Interviewer: A histidine on one strand of the target sits among several nanobody side chains. The target is a NUDIX domain-containing protein from an Armatimonadota bacterium.

Target: MFNQPIPAVGAIIIKDRHILLIKRGAEPSYGKWSVPGGHIELGETIENALKREVLEETGLVVEISHLAGVYDLIARDGENIEHHYVIIEFLAEAVSGKLRAGTDALECRWVPLAEIANWDVTTTVIACLRENNLI

Starting nanobody: QVQLQESGGGLVQPGGSLRLSCAASGTISKFGLAGWYRQAPGKERELVASIAGNGGTKYAESVEGRFTISRDNVKNTLYLQMNSLKPEDTAMYYCRDWIKDSWGQGTQVTVSS

Predicted complex (target, then binder):
Amino acid sequence: MFNQPIPAVGAIIIKDRHILLIKRGAEPSYGKWSVPGGHIELGETIENALKREVLEETGLVVEISHLAGVYDLIARDGENIEHHYVIIEFLAEAVSGKLRAGTDALECRWVPLAEIANWDVTTTVIACLRENNLI
Amino acid sequence: QVQLQESGGGLVQPGGSLRLSCAASGTISKFGLAGWYRQAPGKERELVASIAGNGGTKYAESVEGRFTISRDNVKNTLYLQMNSLKPEDTAMYYCRDWIKDSWGQGTQVTVSS
Repeated sequence: MFNQPIPAVGAIIIKDRHILLIKRGAEPSYGKWSVPGGHIELGETIENALKREVLEETGLVVEISHLAGVYDLIARDGENIEHHYVIIEFLAEAVSGKLRAGTDALECRWVPLAEIANWDVTTTVIACLRENNLI
Repeated sequence: QVQLQESGGGLVQPGGSLRLSCAASGTISKFGLAGWYRQAPGKERELVASIAGNGGTKYAESVEGRFTISRDNVKNTLYLQMNSLKPEDTAMYYCRDWIKDSWGQGTQVTVSS
């Protein structure tokens, strides 16, 4: 448990009307679907963090196109704060690589955008998709 | 399917202005990520400007400050306002919707004295 908010990044990657989702293998939101991403490491730029996390988790090389939004993720257990992230989401394009789930994700899948409501996707990702007219 | 149709190109003198339009039809919602490319004779197609669903914009360095991308989600239309046109802006201009993987057929812009 950290005593300060943690900066993180996430990538909204869309190809052929499908979004790339990962199934979370850790709290918060274990077992829910989210976008590839993770913590920004000390000394790391936001762009490099995003490219690194996507490559590690999915095998894909991406380029960033636009900032999609910034979101709070605050998970509580009673009065205790279990997790607090500031998540910077980007629209990104896959430019190379072969899709594979990394060791930190339970699964990764291309999901049709039209079917996103059938998947148990984290609330921050849903909000971001709506704010960007993607759903 | 989404169909995109560009209009507004033409012949204009250096320093002039044009406004390109890209009308989207079919089963369409608001634009999610869309933009304009151009291709001059003998050159590769290049991104000119893009606009994200949240309204964020980006421009090629060569057009920044002179061109403005915008959209009207009620009319399902993407625009490119081109001011202070130069001969090097002469090209076929194409609109693109990345999310629906759609391109228009293009509209010619010619800047000549």

What surrounds that histidine?

Designer: It is H66, numbering each chain sequentially, and the binder's L33, S50, A52 and K58 meet it. CDR1 and CDR2 also reach target N133, while CDR3 lies by D16, R17 and E93. All structures and binding outcomes here are predictions, with no measurements behind them. Each step mutates the template, the best binder so far, and the contact partners I name belong to the target.

Interviewer: F31's backbone hydrogen-bonds to N133, L33 packs on H66, and G56 grazes it. Does F31Y/L33A/G56R damage binding?

Designer: Severely, by prediction: no reliable pose emerges. Alanine may remove useful packing, but any of the three could be responsible.

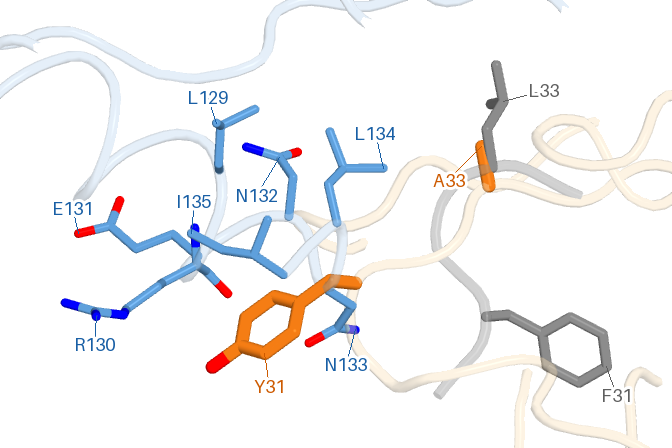
L33A and F31Y laid onto the template's pose near target N132, N133 and L134, with old side chains gray, new ones orange and target residues blue. Dashes in these pictures mark polar contacts in a single prediction; the text follows the consensus of the predictions, so the two can differ.

Interviewer: G32 brushes N132, N133 and L134, while K58 packs on S65 and H66 and bonds to S65's backbone. What consequence does G32N/L33N/K58T have?

Designer: Predicted binding becomes much weaker, with no settled pose. Threonine probably cannot match lysine's reach.

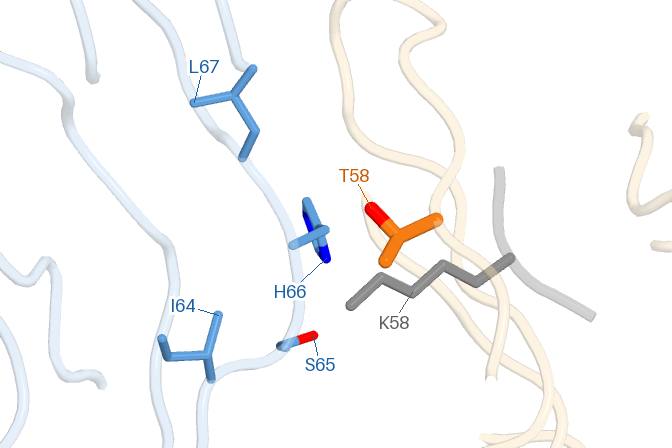
K58T beside target I64, S65, H66 and L67.

Interviewer: What's the outcome of G32Q/L33V/G56Q, replacing the leucine on H66 and both lightly touching glycines?

Designer: A large predicted reduction. Without a trustworthy pose, I can't separate crowding by the glutamines from lost leucine packing.

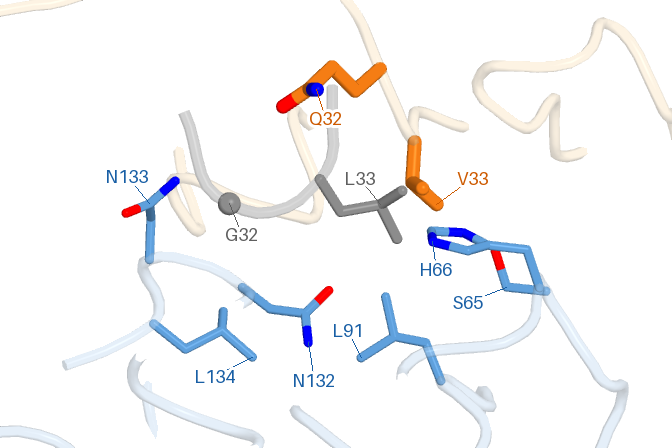
L33V and G32Q near target H66, L91 and N133.

Interviewer: A52 packs on H66, which G56 only skims. Does A52I/G56S hurt?

Designer: It does; modelled binding suffers. I52 adds A68 and S56 hydrogen-bonds to H66, but L33 and K58 stop packing on the histidine and G53 loses its bond to N133. The added bulk seems to displace its neighbours.

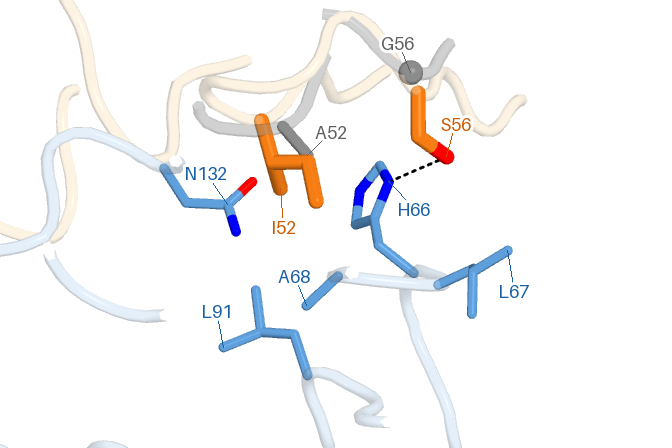
A52I and G56S with target H66, A68 and L91.

Interviewer: How does G32L/K58R affect binding, changing the glycine near N133 and the lysine on S65?

Designer: It is expected to weaken sharply, and the placement is uncertain. Arginine preserves the charge, so perhaps shape matters at one position or both.

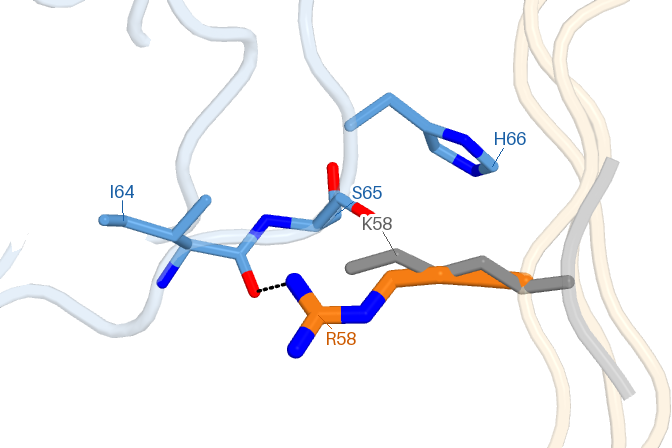
K58R alongside target I64, S65 and H66.

Interviewer: W98 hydrogen-bonds to E93, and I99 packs on I14 and L134. What comes of W98F/I99V?

Designer: A predicted improvement, making this the template. F98 hardly meets E93, but V99 keeps I14 and forms a backbone-to-backbone hydrogen bond with R17. The binder's D101 also no longer sits close to the like-charged D16. Smaller side chains may let CDR3 settle better.

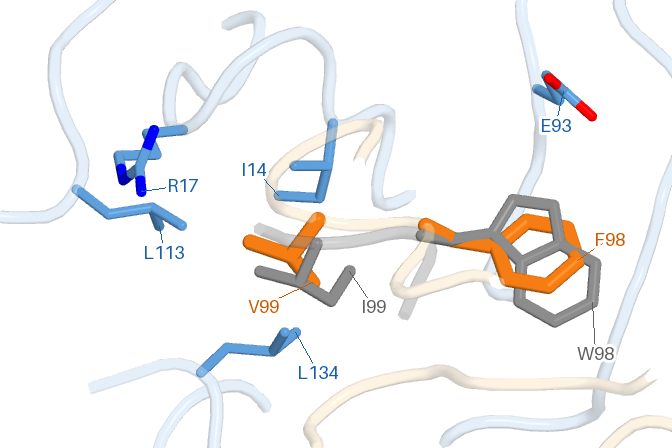
I99V and W98F near target I14, R17, E93 and L134.

Interviewer: Is A52I alone harmful, at the alanine resting on H66?

Designer: Yes, computed binding drops. Isoleucine adds A68, L91 and N132, but L33 leaves H66, G53 and G56 lose their backbone bonds, and D101 approaches D16 again. The extra contacts apparently come at the cost of fit.

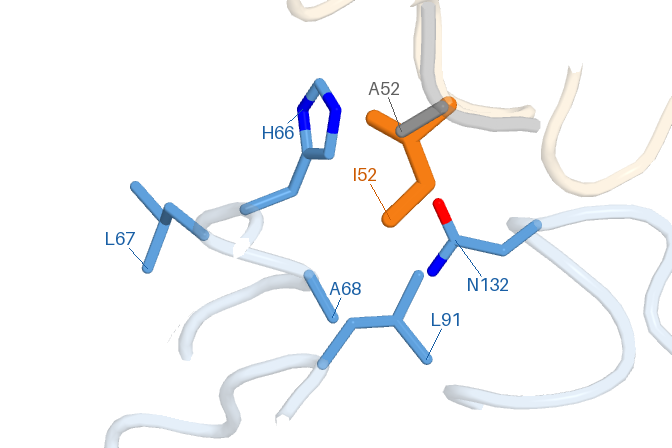
A52I among target H66, A68, L91 and N132.

Interviewer: G53's backbone bonds to N133, and T57 just touches H66. What does G53R/T57G do?

Designer: Modelled binding becomes far weaker, with no dependable pose. Arginine may not fit where the backbone comes so close, and a new glycine could loosen the loop.

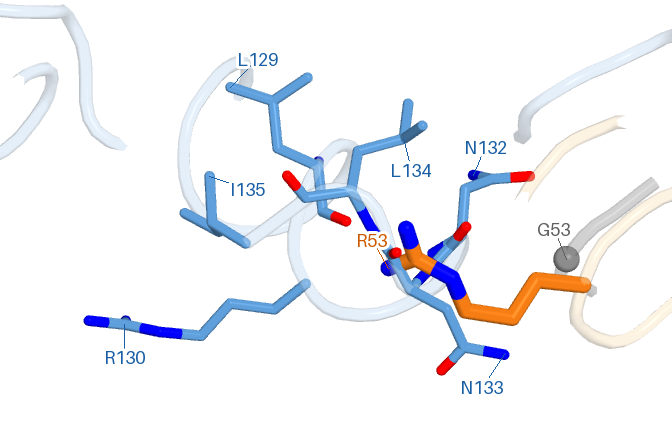
G53R superimposed on the template's pose near target N132, N133 and L134.

Interviewer: And the result of G53S/K58E, at the contacts with N133 and S65?

Designer: A steep predicted loss, without a convincing complex. Glutamate cannot donate lysine's hydrogen bond to a backbone carbonyl, though serine may contribute too.

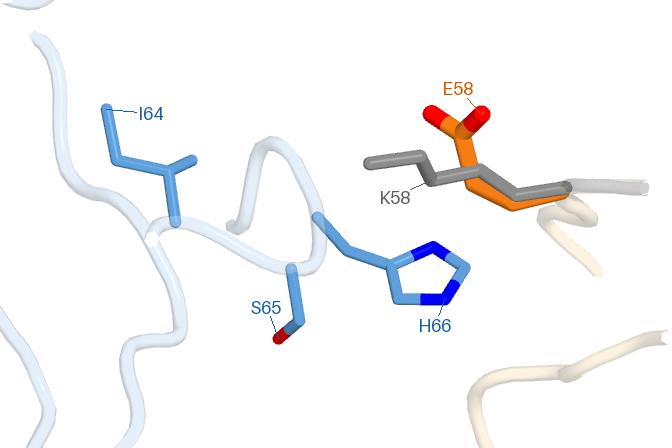
K58E placed on the template's pose beside target I64, S65 and H66.

Interviewer: G56's backbone now bonds to H66, as G53's does to N133. Does G53S/G56A impair binding?

Designer: Badly, in the prediction, leaving no clear pose. Both additions are tiny, suggesting that at least one position needs glycine's backbone freedom or lack of bulk.

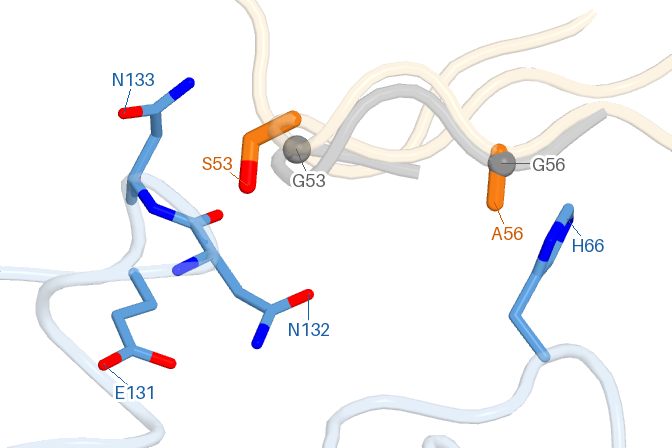
G53S and G56A overlaid on the template's pose near target H66 and N133.

Interviewer: G32 lightly touches N132 through L134, and I51 grazes H66. What follows from G32R/I51V?

Designer: Much weaker expected binding and no reliable placement. I suspect the long arginine more than the modest trim to valine, but neither is isolated.

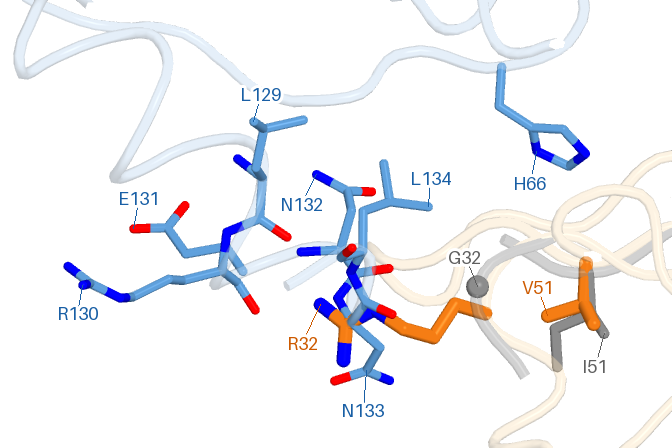
G32R and I51V set onto the template's pose near target H66, N132 and N133.

Interviewer: L33 packs on H66 and L91, and A52 on H66. N54 touches N132 and bonds to the backbone of L67 and A68. How does L33R/A52T/N54F fare?

Designer: Predicted binding falls heavily, and the pose is unresolved. Phenylalanine cannot make asparagine's hydrogen bonds, and arginine brings charge to a partly nonpolar patch. Either could matter.

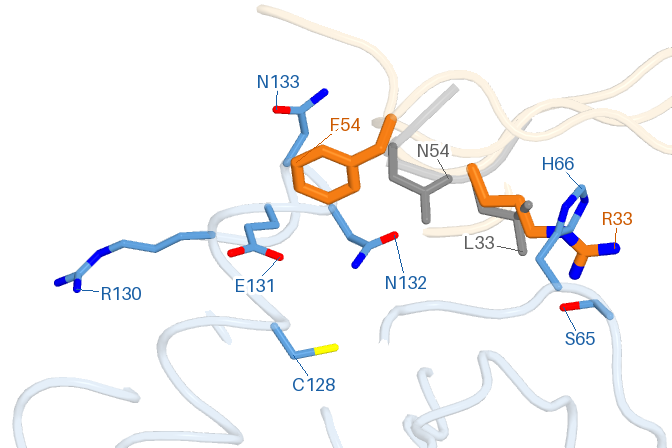
N54F and L33R mapped onto the template's pose near target S65, H66 and N132.

Interviewer: S50 hydrogen-bonds to H66, I51 brushes it, and N54 holds the neighbouring backbone. Does S50G/I51Y/N54E cost anything?

Designer: A great deal, as modelled, with no credible pose. Losing both the serine hydroxyl and the asparagine amide may unfasten CDR2 from that strand.

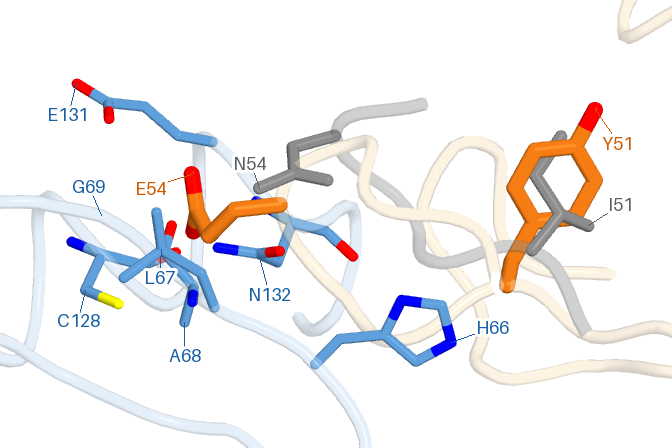
N54E and I51Y laid over the template's pose near target H66, L67 and A68.

Interviewer: What consequence does L33W have, at the leucine against H66 and L91?

Designer: Predicted binding becomes stronger, and this is the new template. Tryptophan gives up H66 but packs on S65, L91, A92 and E93 and hydrogen-bonds to S65. K58 gains a bond to I64's backbone. A broad ring with a hydrogen-bond donor seems to suit this mixed surface.

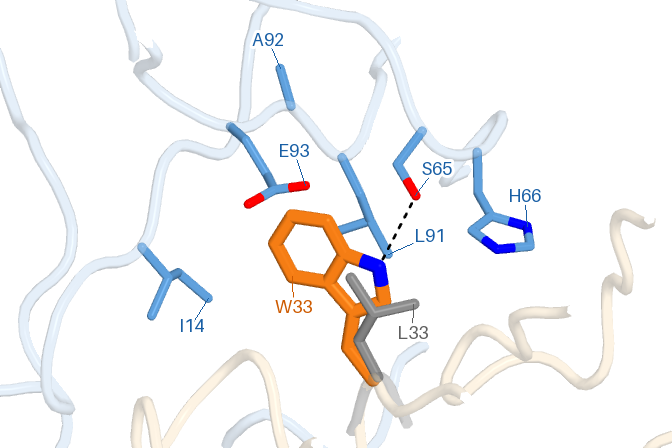
L33W with target S65, H66, L91, A92 and E93.

Interviewer: What's the outcome of S50Q, at the serine bonded to H66?

Designer: A large computed reduction. Glutamine bonds to S65 instead, so it probably overshoots the histidine. Being polar is apparently not enough here.

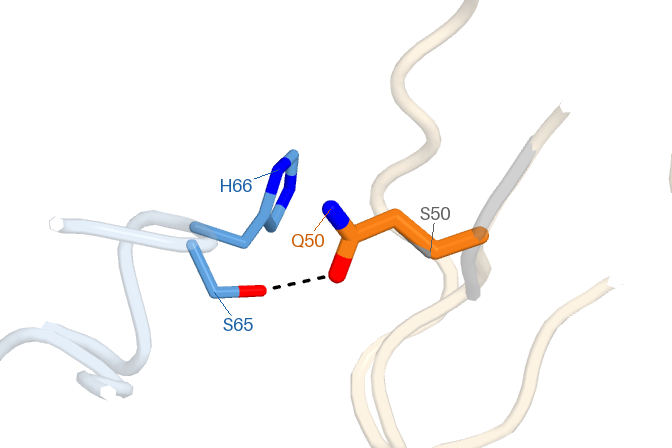
S50Q beside target S65 and H66.

Interviewer: G32 skims N132 through L134, K100 packs on R17, and D101 barely reaches D16. Does G32V/K100S/D101S damage binding?

Designer: It doesn't; predicted binding improves, and all three carry forward. V32 touches as lightly as glycine, S100 keeps R17, and S101 packs on D16 and bonds to its backbone. I14 passes from V99 to W33, while N54 loses its A68 bond. Removing like charges opposite R17 and D16 plausibly helps, though the credit can't be divided.

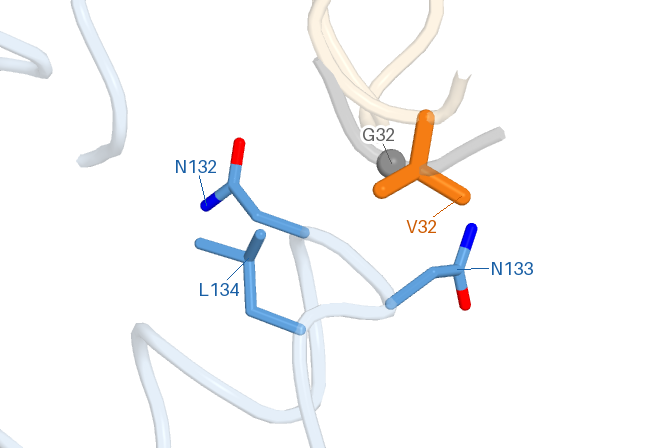
G32V near target N132, N133 and L134.

Interviewer: What effect does A52L have, where alanine still packs on H66?

Designer: Modelled binding weakens. Leucine adds L91 and N132, but N54 trades its bond with L67's backbone for one with N132. Like isoleucine, it seems too bulky for the loop to stay seated.

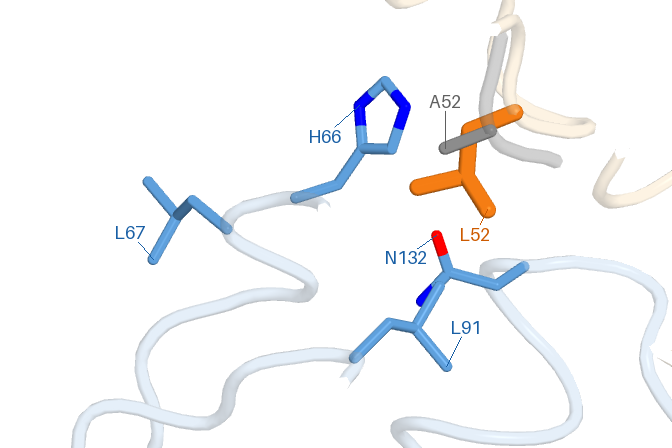
A52L among target H66, L67, L91 and N132.

Interviewer: S100 packs on R17. What results from S100I?

Designer: No meaningful predicted shift, so the template stays. Isoleucine also packs on R17, suggesting some latitude in size.

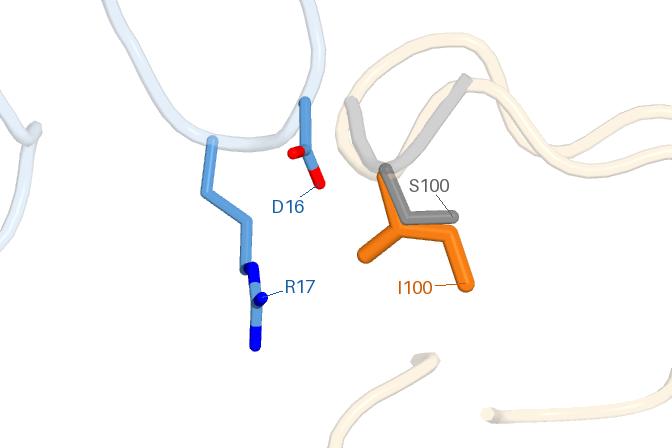
S100I next to target D16 and R17.

Interviewer: Which design is best overall?

Designer: The one carrying G32V/L33W/W98F/I99V/K100S/D101S, predicted to bind far better than the start, with a confidently modelled interface.

Final nanobody: QVQLQESGGGLVQPGGSLRLSCAASGTISKFVWAGWYRQAPGKERELVASIAGNGGTKYAESVEGRFTISRDNVKNTLYLQMNSLKPEDTAMYYCRDFVSSSWGQGTQVTVSS

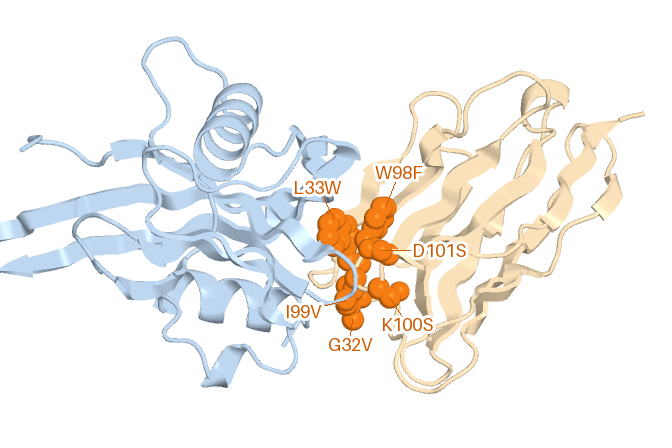
The final complex, with the target pale blue, the binder pale orange and side chains that differ from the start as orange spheres.

Interviewer: What does this target want from a binder?

Designer: Around target H66, the predictions favor a short hydrogen-bonding serine at binder position 50 and a small alanine at 52. They favor tryptophan at 33, spanning I14, S65, L91 and A92. G53, N54 and K58 supply hydrogen bonds to N133, L67 and S65 and look worth keeping, as does G56, although they were only changed in combinations.

In CDR3, the favored arrangement has F98 packing on target E93, R96 forming a salt bridge to it, V99 pairing backbones with R17, and uncharged residues at 100 and 101. Avoid bulk at 52, glutamine at 50 and, more tentatively, like charges facing D16 and R17. Extra contacts are a poor trade when they disturb the hydrogen bonds that seat CDR2.